Researcher: The target is bacterial ribonuclease H: MKQVDIFTDGSCLGNPGPGGWAAVLRYAGTQKELGGGFSGTTNNRMEILAVIEGLEALQEPCTVNLYTDSQYVRNAVEKKWLDSWQRNGWKTAARKPVKNKDLWLRLLPLLARHTVKFHWVRGHSGHPENELCDTIARGHASRGGLPPDTQAAG

The starting nanobody, numbered sequentially like the target, is: QVQLVESGGGSVQAGGSLRLSCAASGSTFSNIVLGWYRQAPGKQRELVAAITPDSTPRYADFVKGRFTISRDNAKNTVYLQMNSLKPEDTAVYYCKAIVLSTRPPSLVPTYWGQGTQVTVSS

Structure prediction before any mutation:
Amino acid sequence: MKQVDIFTDGSCLGNPGPGGWAAVLRYAGTQKELGGGFSGTTNNRMEILAVIEGLEALQEPCTVNLYTDSQYVRNAVEKKWLDSWQRNGWKTAARKPVKNKDLWLRLLPLLARHTVKFHWVRGHSGHPENELCDTIARGHASRGGLPPDTQAAG
Amino acid sequence: QVQLVESGGGSVQAGGSLRLSCAASGSTFSNIVLGWYRQAPGKQRELVAAITPDSTPRYADFVKGRFTISRDNAKNTVYLQMNSLKPEDTAVYYCKAIVLSTRPPSLVPTYWGQGTQVTVSS
Repeated sequence: MKQVDIFTDGSCLGNPGPGGWAAVLRYAGTQKELGGGFSGTTNNRMEILAVIEGLEALQEPCTVNLYTDSQYVRNAVEKKWLDSWQRNGWKTAARKPVKNKDLWLRLLPLLARHTVKFHWVRGHSGHPENELCDTIARGHASRGGLPPDTQAAG
Repeated sequence: QVQLVESGGGSVQAGGSLRLSCAASGSTFSNIVLGWYRQAPGKQRELVAAITPDSTPRYADFVKGRFTISRDNAKNTVYLQMNSLKPEDTAVYYCKAIVLSTRPPSLVPTYWGQGTQVTVSS
């Protein structure tokens, strides 16, 4: 099974506001860069989407080392929030609808298809790939012509 | 597809100033993040400054207000004004273009210039 390193980042110029996501994939000495942006989105949505898009770019099941500085994604995975939400009908402890369910539902099959090990990194961690992700994500957040993130509206 | 031509490097005494230029061609200006990176001998290439399509600048922590990045959309050119130069700023400075695609797949092609030497003596 191929071993791939994926570096991800999300950025948003408001909450809600224009945002961008980026993923950098490394395999066998080669590198691929992905990114995109949306208006009316949030930082958390761009952070989840970067993970989704990075994993979706894989052509076959892989072993993945995934690097993110997202505490939100970290909590959902490490604190078993995804497992609990699936059992309880996607409600928080306060019995309110879980935010970003649309994106979490996209992520779940990708986590099942690949063997993903998450590496939780701080911003400015010294990984050149994380710096590149930040630059791409901020670039998309700052460009014109962003499509709306219609599921973030409200 | 994007070509980058740097200029403005050279030698200067500590405390001096230099202005680097990088002319970009081959893509729409509104879709490019432009940046300056540097590499000292034996070190990894590191970000110095970047500027988004809307002219929002970002700087590495070591810059500490000494450098200013700007872009001229009409000339498709990015500049790095470097003031209060120190010997540790000695490096090859590279221009980078990051082309933001709006079409699937969401590829982000990147391009480098050839580099320009900056040497700061005490």

Modeller: All structures and binding outcomes here are computed by a model, and none is measured.

Researcher: If the starting nanobody, our parent sequence, acquires p.Leu100Ile, which way does predicted binding move?

Modeller: Downward, most likely, so the parent sequence stays. Its Leu100, in CDR3, rests against the target's Gly139, His140 and Arg143, while the mutant has no reliable placement. Isoleucine is equally hydrophobic but branches nearer the backbone, which suggests that shape matters here.

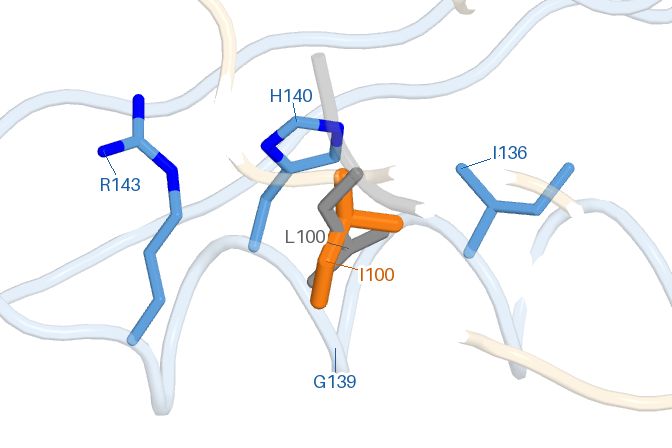
The p.Leu100Ile site, with the old side chain gray, the new one orange, and target Ile136, Gly139, His140 and Arg143 blue. Throughout, dashed lines are the polar contacts of just the one model drawn; the description keeps to bonds found in a majority of the models.

Researcher: Is predicted binding enhanced by p.Ile32Leu?

Modeller: No, it is greatly diminished, and the model cannot settle on a complex. The binder's Ile32, in CDR1, has no lasting contact with the target, so contacts don't explain this. It may support the shape of the binding loops.

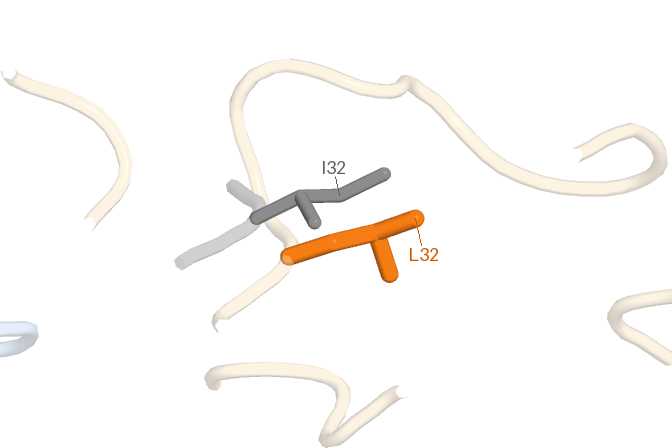
The p.Ile32Leu site, with no target residue near enough to draw.

Researcher: What happens to binding with p.Thr102Arg?

Modeller: It likely goes down. Thr102, in the binder's CDR3, only grazes the target's Arg143. The replacement brings another positive charge close to that arginine, and repulsion is a plausible cause.

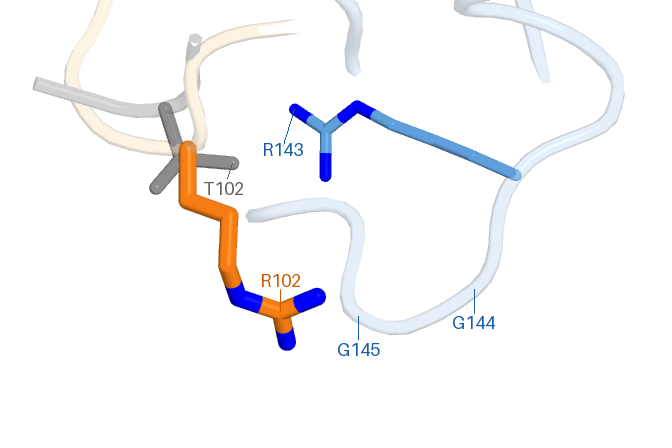
The p.Thr102Arg site beside target Arg143, Gly144 and Gly145.

Researcher: Would swapping the parent sequence for p.Thr56Ser + p.Leu100Pro + p.Thr102Pro improve our hit?

Modeller: No, it is a large predicted setback, with no dependable binding arrangement. The binder's Thr56, in CDR2, has no steady contact to lose, but Leu100 covers target Gly139, His140 and Arg143, and Thr102 skims Arg143. Prolines restrict the backbone and could distort CDR3, though no replacement can be blamed individually.

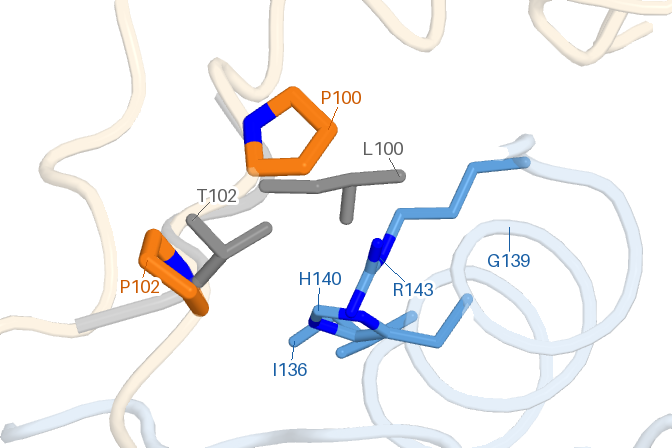
The p.Leu100Pro and p.Thr102Pro replacements laid onto the parent's pose, near target Ile136, Gly139, His140 and Arg143.

Researcher: Where does p.Lys96Met stand relative to the parent sequence?

Modeller: Behind it in predicted binding. Lys96, at the base of the binder's CDR3, brushes target Leu132, and methionine loses that touch. Binder Ile98 gains contact with target Ile136, but binder Val108 stops leaning on target Glu33. Removing a positive charge from a face that meets this glutamate may be the cost.

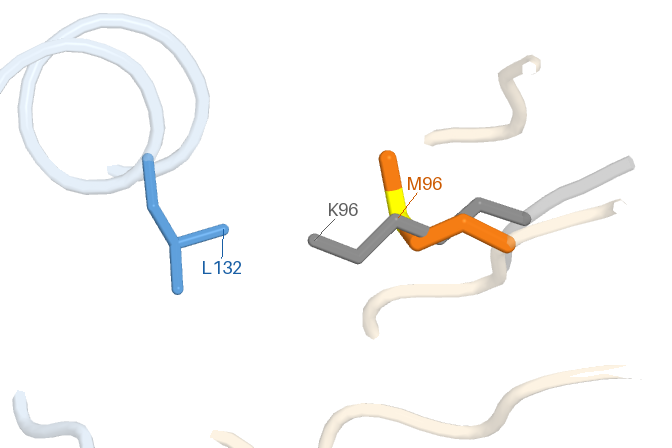
The p.Lys96Met site with target Leu132.

Researcher: Should I prioritize p.Leu100Ser when choosing which binders to make?

Modeller: No, deprioritize it; predicted binding falls sharply, and the mutant finds no convincing position. A small, polar serine probably cannot cover the target's Gly139, His140 and Arg143 as leucine does.

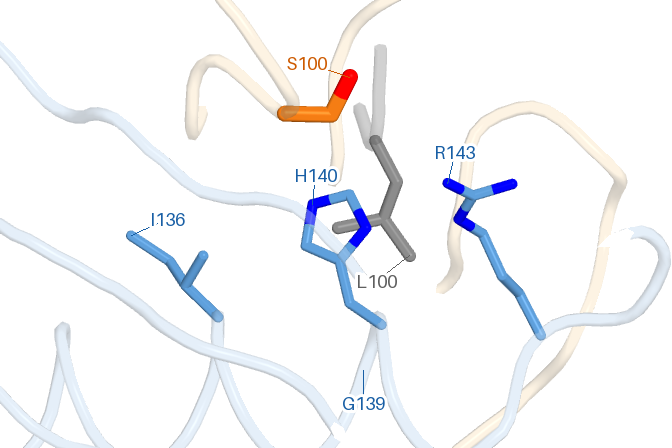
The p.Leu100Ser site facing target Ile136, Gly139, His140 and Arg143.

Researcher: Suppose the parent sequence acquires p.Arg58Phe + p.Ser101Leu + p.Val108Arg. Which way does binding move?

Modeller: Steeply downward, most likely, with the docking left uncertain. The binder's Arg58, in CDR2, forms a salt bridge with target Asp134 and a hydrogen bond with Thr135, and lies against the like-charged Arg138. Phenylalanine can supply neither bond. In CDR3, Ser101 lightly touches target Gly35 and His140, while Val108 nestles against target Glu33, Leu34 and Ile136. This mutant cannot separate the three effects.

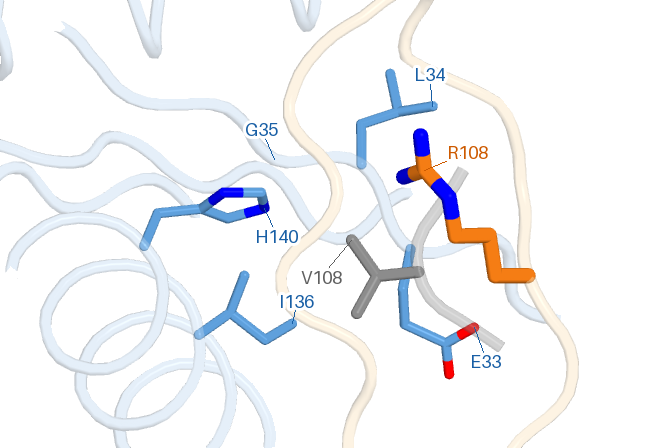
The p.Val108Arg replacement laid onto the parent's pose, among target Glu33, Leu34, Gly35, Ile136 and His140.

Researcher: Is predicted binding enhanced by p.Val108Arg alone?

Modeller: No, it is severely diminished, again without a trustworthy complex, so this replacement is damaging by itself. The binder's Val108 makes a backbone hydrogen bond with target Glu33 and fits between that strand and the helix bearing Ile136. A long, charged side chain probably suits this compact, largely hydrophobic site poorly, even with a glutamate nearby.

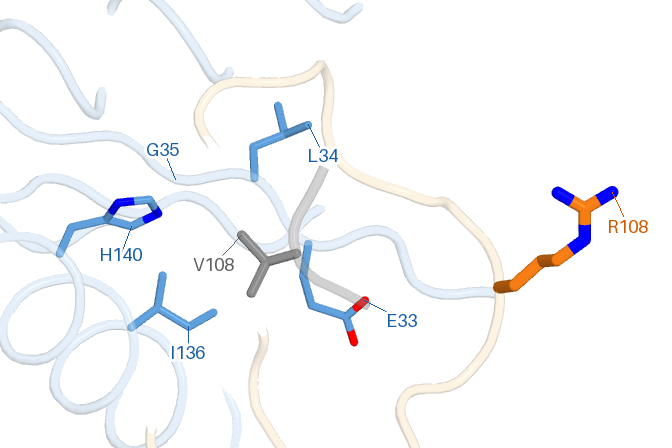
The lone p.Val108Arg replacement laid onto the parent's pose, with target Glu33, Leu34, Gly35, Ile136 and His140.

Researcher: What happens to binding with p.Thr52His + p.Lys96Asp + p.Thr102Asp?

Modeller: It likely drops a long way, and no clear binding mode emerges. The binder's Thr52, in CDR2, sits against target Ser142, where histidine may be too bulky. Binder Lys96 and Thr102 only graze target Leu132 and Arg143, respectively, but the aspartates make CDR3 much more negative. Any of these could contribute.

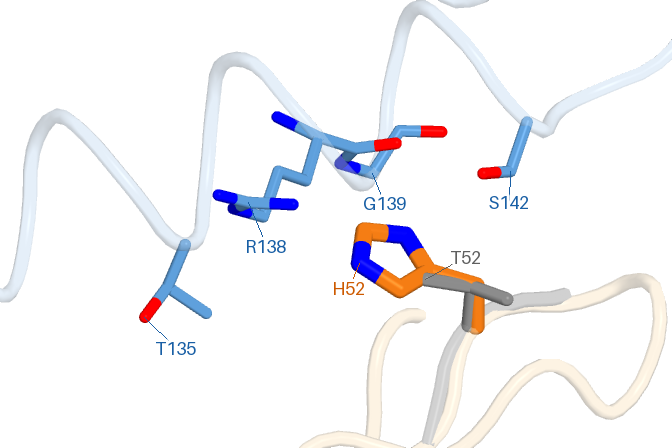
The p.Thr52His replacement laid onto the parent's pose, near target Thr135, Arg138, Gly139 and Ser142.

Researcher: Would moving to p.Asp54Ser + p.Ser101Pro + p.Leu107Gly improve our hit?

Modeller: No, the prediction is a major setback, with no reliable fit. In the parent sequence, Asp54 of CDR2 brushes target Ser142, Ser101 skims target Gly35 and His140, and Leu107 lies against target Lys32. Glycine removes the side chain behind that last contact, and both it and proline could reshape CDR3, but their shares are unresolved.

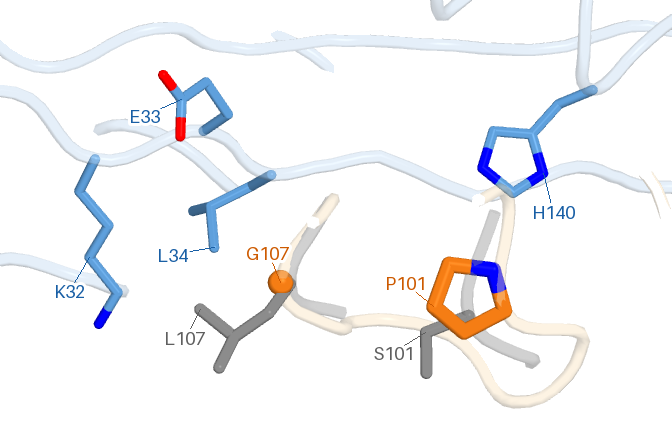
The p.Leu107Gly and p.Ser101Pro sites with target Lys32, Glu33, Leu34 and His140.

Researcher: Where does p.Ser101Asn + p.Ser106Ile + p.Val108Tyr stand against the parent sequence?

Modeller: Far behind in predicted binding, and its placement is unclear. The binder's Ser106 touches target Trp21 and pairs backbones with target Gly35, as binder Val108 does with Glu33. Enlarging both, along with the lightly engaged Ser101, may crowd CDR3 off that strand, though no single cause is isolated.

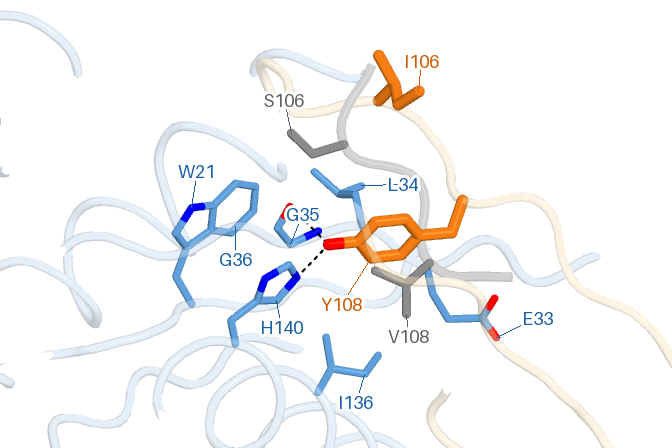
The p.Val108Tyr and p.Ser106Ile sites with target Trp21, Glu33, Leu34, Gly35, Gly36, Ile136 and His140.

Researcher: Should I prioritize p.Thr28Ile + p.Ile98Tyr + p.Val108Ile?

Modeller: Yes; predicted binding rises, and this mutant becomes the parent sequence. Binder position 28, in CDR1, has no steady contact either way. In CDR3, Ile98 touches target Thr135, whereas Tyr98 reaches across Glu33, Leu132 and Ile136. Binder Ile108 keeps valine's contacts and backbone bond and adds target Gly35.

Elsewhere, binder Asn31 gains a hydrogen bond to target Arg143, binder Val33 and Ala50 meet target Thr135, and binder Thr52 leaves target Ser142. Fuller packing between the target's strand and helix is a plausible reason, but the credit belongs to the combination.

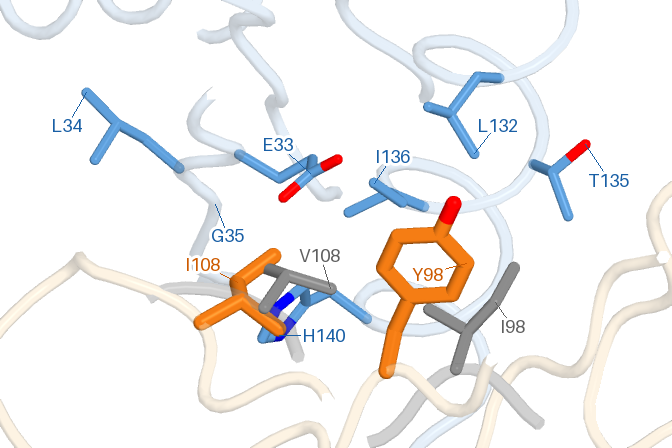
The p.Val108Ile and p.Ile98Tyr sites with target Glu33, Leu34, Gly35, Leu132, Thr135, Ile136 and His140.

Researcher: If this new parent sequence acquires p.Tyr98Phe, where does binding move?

Modeller: Probably nowhere; it stays about flat, so Tyr98 is kept. Phenylalanine still meets target Glu33 and Leu132 but loses Ile136. Target Arg143 gains contact with binder Thr102 and loses hydrogen bonds to binder Asn31 and the Leu100 backbone. The tyrosine hydroxyl appears dispensable.

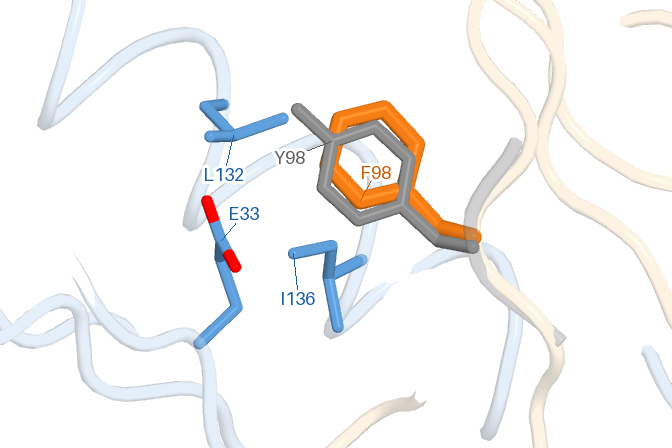
The p.Tyr98Phe site with target Glu33, Leu132 and Ile136.

Researcher: Is predicted binding enhanced by p.Ile108Tyr?

Modeller: No, it is much diminished, and the complex becomes uncertain. The binder's Ile108 fits against target Glu33, Leu34, Gly35 and Ile136. Tyrosine, like arginine, is probably too large to sit there while the backbone stays bonded to Glu33.

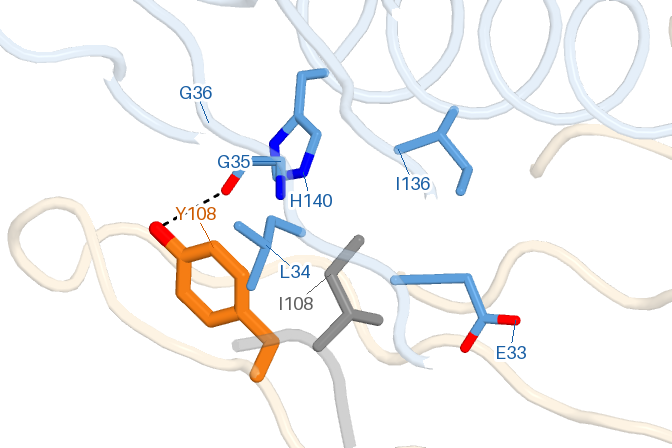
The p.Ile108Tyr site with target Glu33, Leu34, Gly35, Gly36, Ile136 and His140.

Researcher: What happens to binding with p.Thr56Val?

Modeller: It likely goes up, and Val56 joins the parent sequence. Both side chains at this CDR2 position only graze target Arg138, so the contacts don't explain the gain. Exchanging a hydroxyl for a methyl may suit the nonpolar part of that arginine.

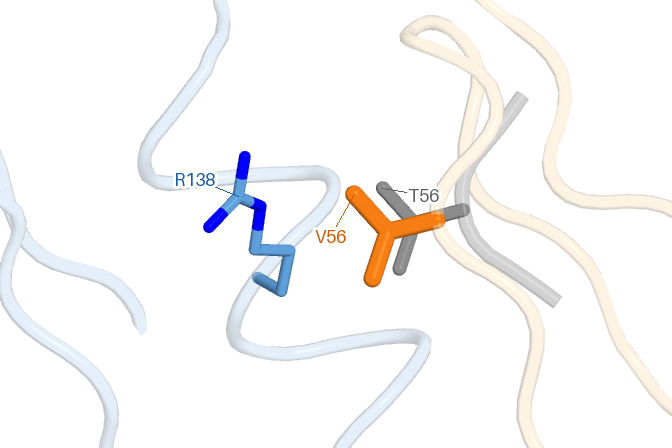
The p.Thr56Val site beside target Arg138.

Researcher: Would swapping the parent sequence for p.Leu100Val improve our hit?

Modeller: No, it is a large predicted setback, which the contacts don't account for. Valine still meets target Gly139, His140 and Arg143, with a backbone hydrogen bond to Arg143, and binder Thr102 gains target Leu146. Taken with isoleucine and serine, this suggests that leucine's particular reach and branching fit best.

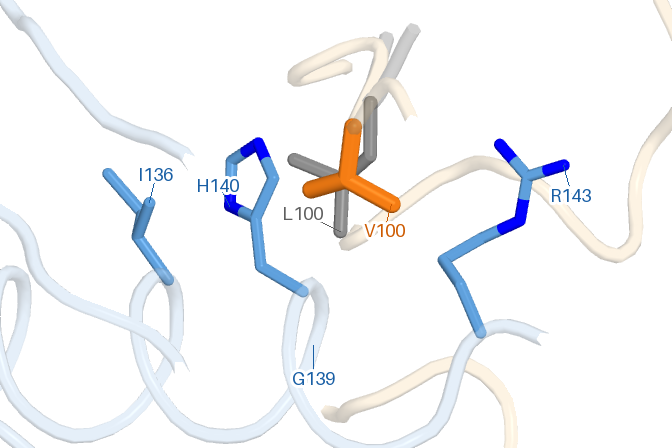
The p.Leu100Val site with target Ile136, Gly139, His140 and Arg143.

Researcher: Where does p.Asp54Ser alone stand relative to the parent sequence?

Modeller: Behind it, by the prediction. In the current parent sequence, Asp54 forms a salt bridge with target Arg138 and a hydrogen bond with Ser142. Serine retains only a faint touch on Ser142, so losing those polar interactions is the likely cost.

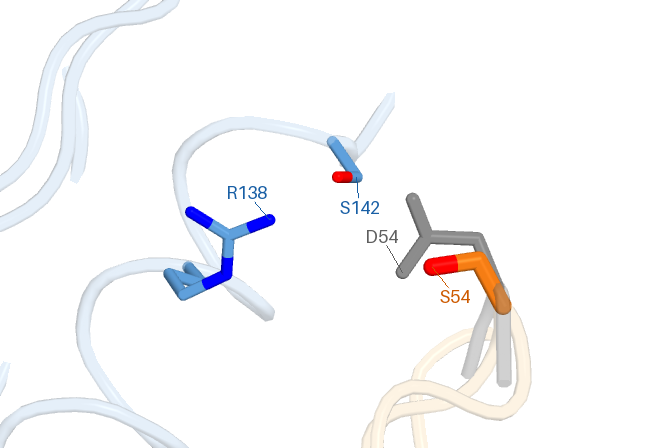
The p.Asp54Ser site with target Arg138 and Ser142.

Researcher: Should I prioritize p.Pro105Ser?

Modeller: Yes; predicted binding rises greatly, and the replacement is kept. Pro105, in the binder's CDR3, just brushes target Gly35, whereas serine hydrogen-bonds to target Glu53. Its neighbours engage too: binder Arg103 pairs backbones with target Gly37, the Pro104 backbone bonds to target Trp21, and Thr102 settles against target Arg143. Removing the proline ring probably lets the loop follow the target's strand further.

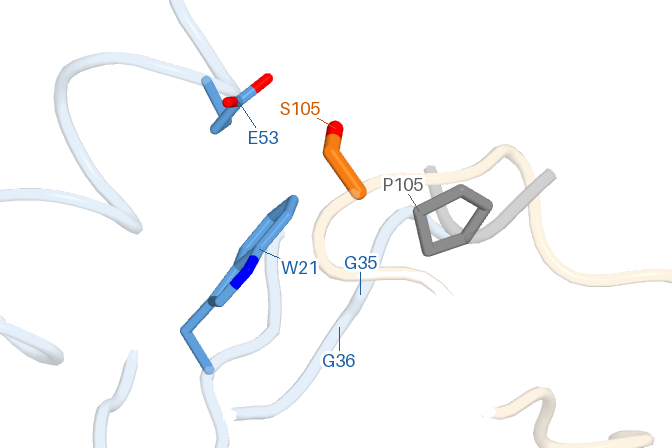
The p.Pro105Ser site with target Trp21, Gly35, Gly36 and Glu53.

Researcher: Which design is best overall?

Modeller: The one carrying p.Thr28Ile + p.Thr56Val + p.Ile98Tyr + p.Pro105Ser + p.Val108Ile. It has a confidently modelled interface and is predicted to bind far better than the starting nanobody.

Its sequence is: QVQLVESGGGSVQAGGSLRLSCAASGSIFSNIVLGWYRQAPGKQRELVAAITPDSVPRYADFVKGRFTISRDNAKNTVYLQMNSLKPEDTAVYYCKAYVLSTRPSSLIPTYWGQGTQVTVSS

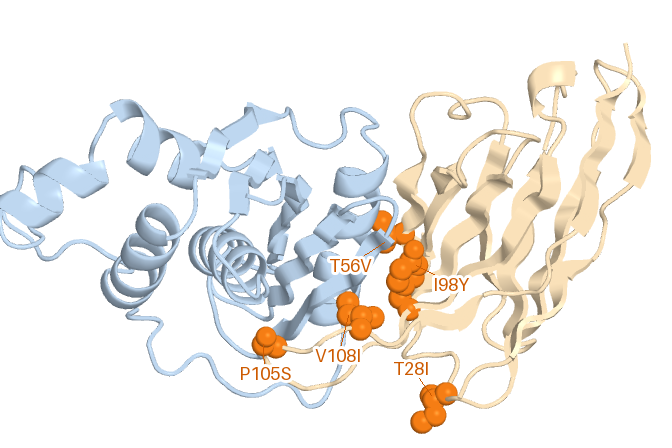
The whole final complex, with the target pale blue, the binder pale orange and side chains that differ from the start as orange spheres.

Researcher: What does this target want from a binder?

Modeller: The predictions favor a CDR3 that runs along the target's strand, with the backbones of binder Arg103, Ser106 and Ile108 bonded to target Gly37, Gly35 and Glu33, respectively. Along that stretch they favor serine at binder position 105, reaching target Glu53, and a compact aliphatic residue, isoleucine or valine, at 108. Binder Leu107 lies against target Lys32 and Leu34.

Against the target's helix, they favor leucine at binder position 100, over Gly139 and His140, and an aromatic ring at 98, beside Leu132, with tyrosine and phenylalanine about equal. Valine is preferred to threonine at binder position 56, where it rests on target Arg138 in the final model.

They also favor keeping the binder's Lys96 and Asp54. In the final model, Lys96 forms a salt bridge with target Glu33, although Asp54's earlier bridge to target Arg138 is no longer evident. Binder Arg58 pairs with target Asp134, but is never replaced alone.

On the binder, the predictions argue against arginine or tyrosine at 108, isoleucine, valine or serine at 100, and arginine at 102 beside target Arg143. They also disfavor leucine in place of Ile32, even though that residue makes no steady contact with the target.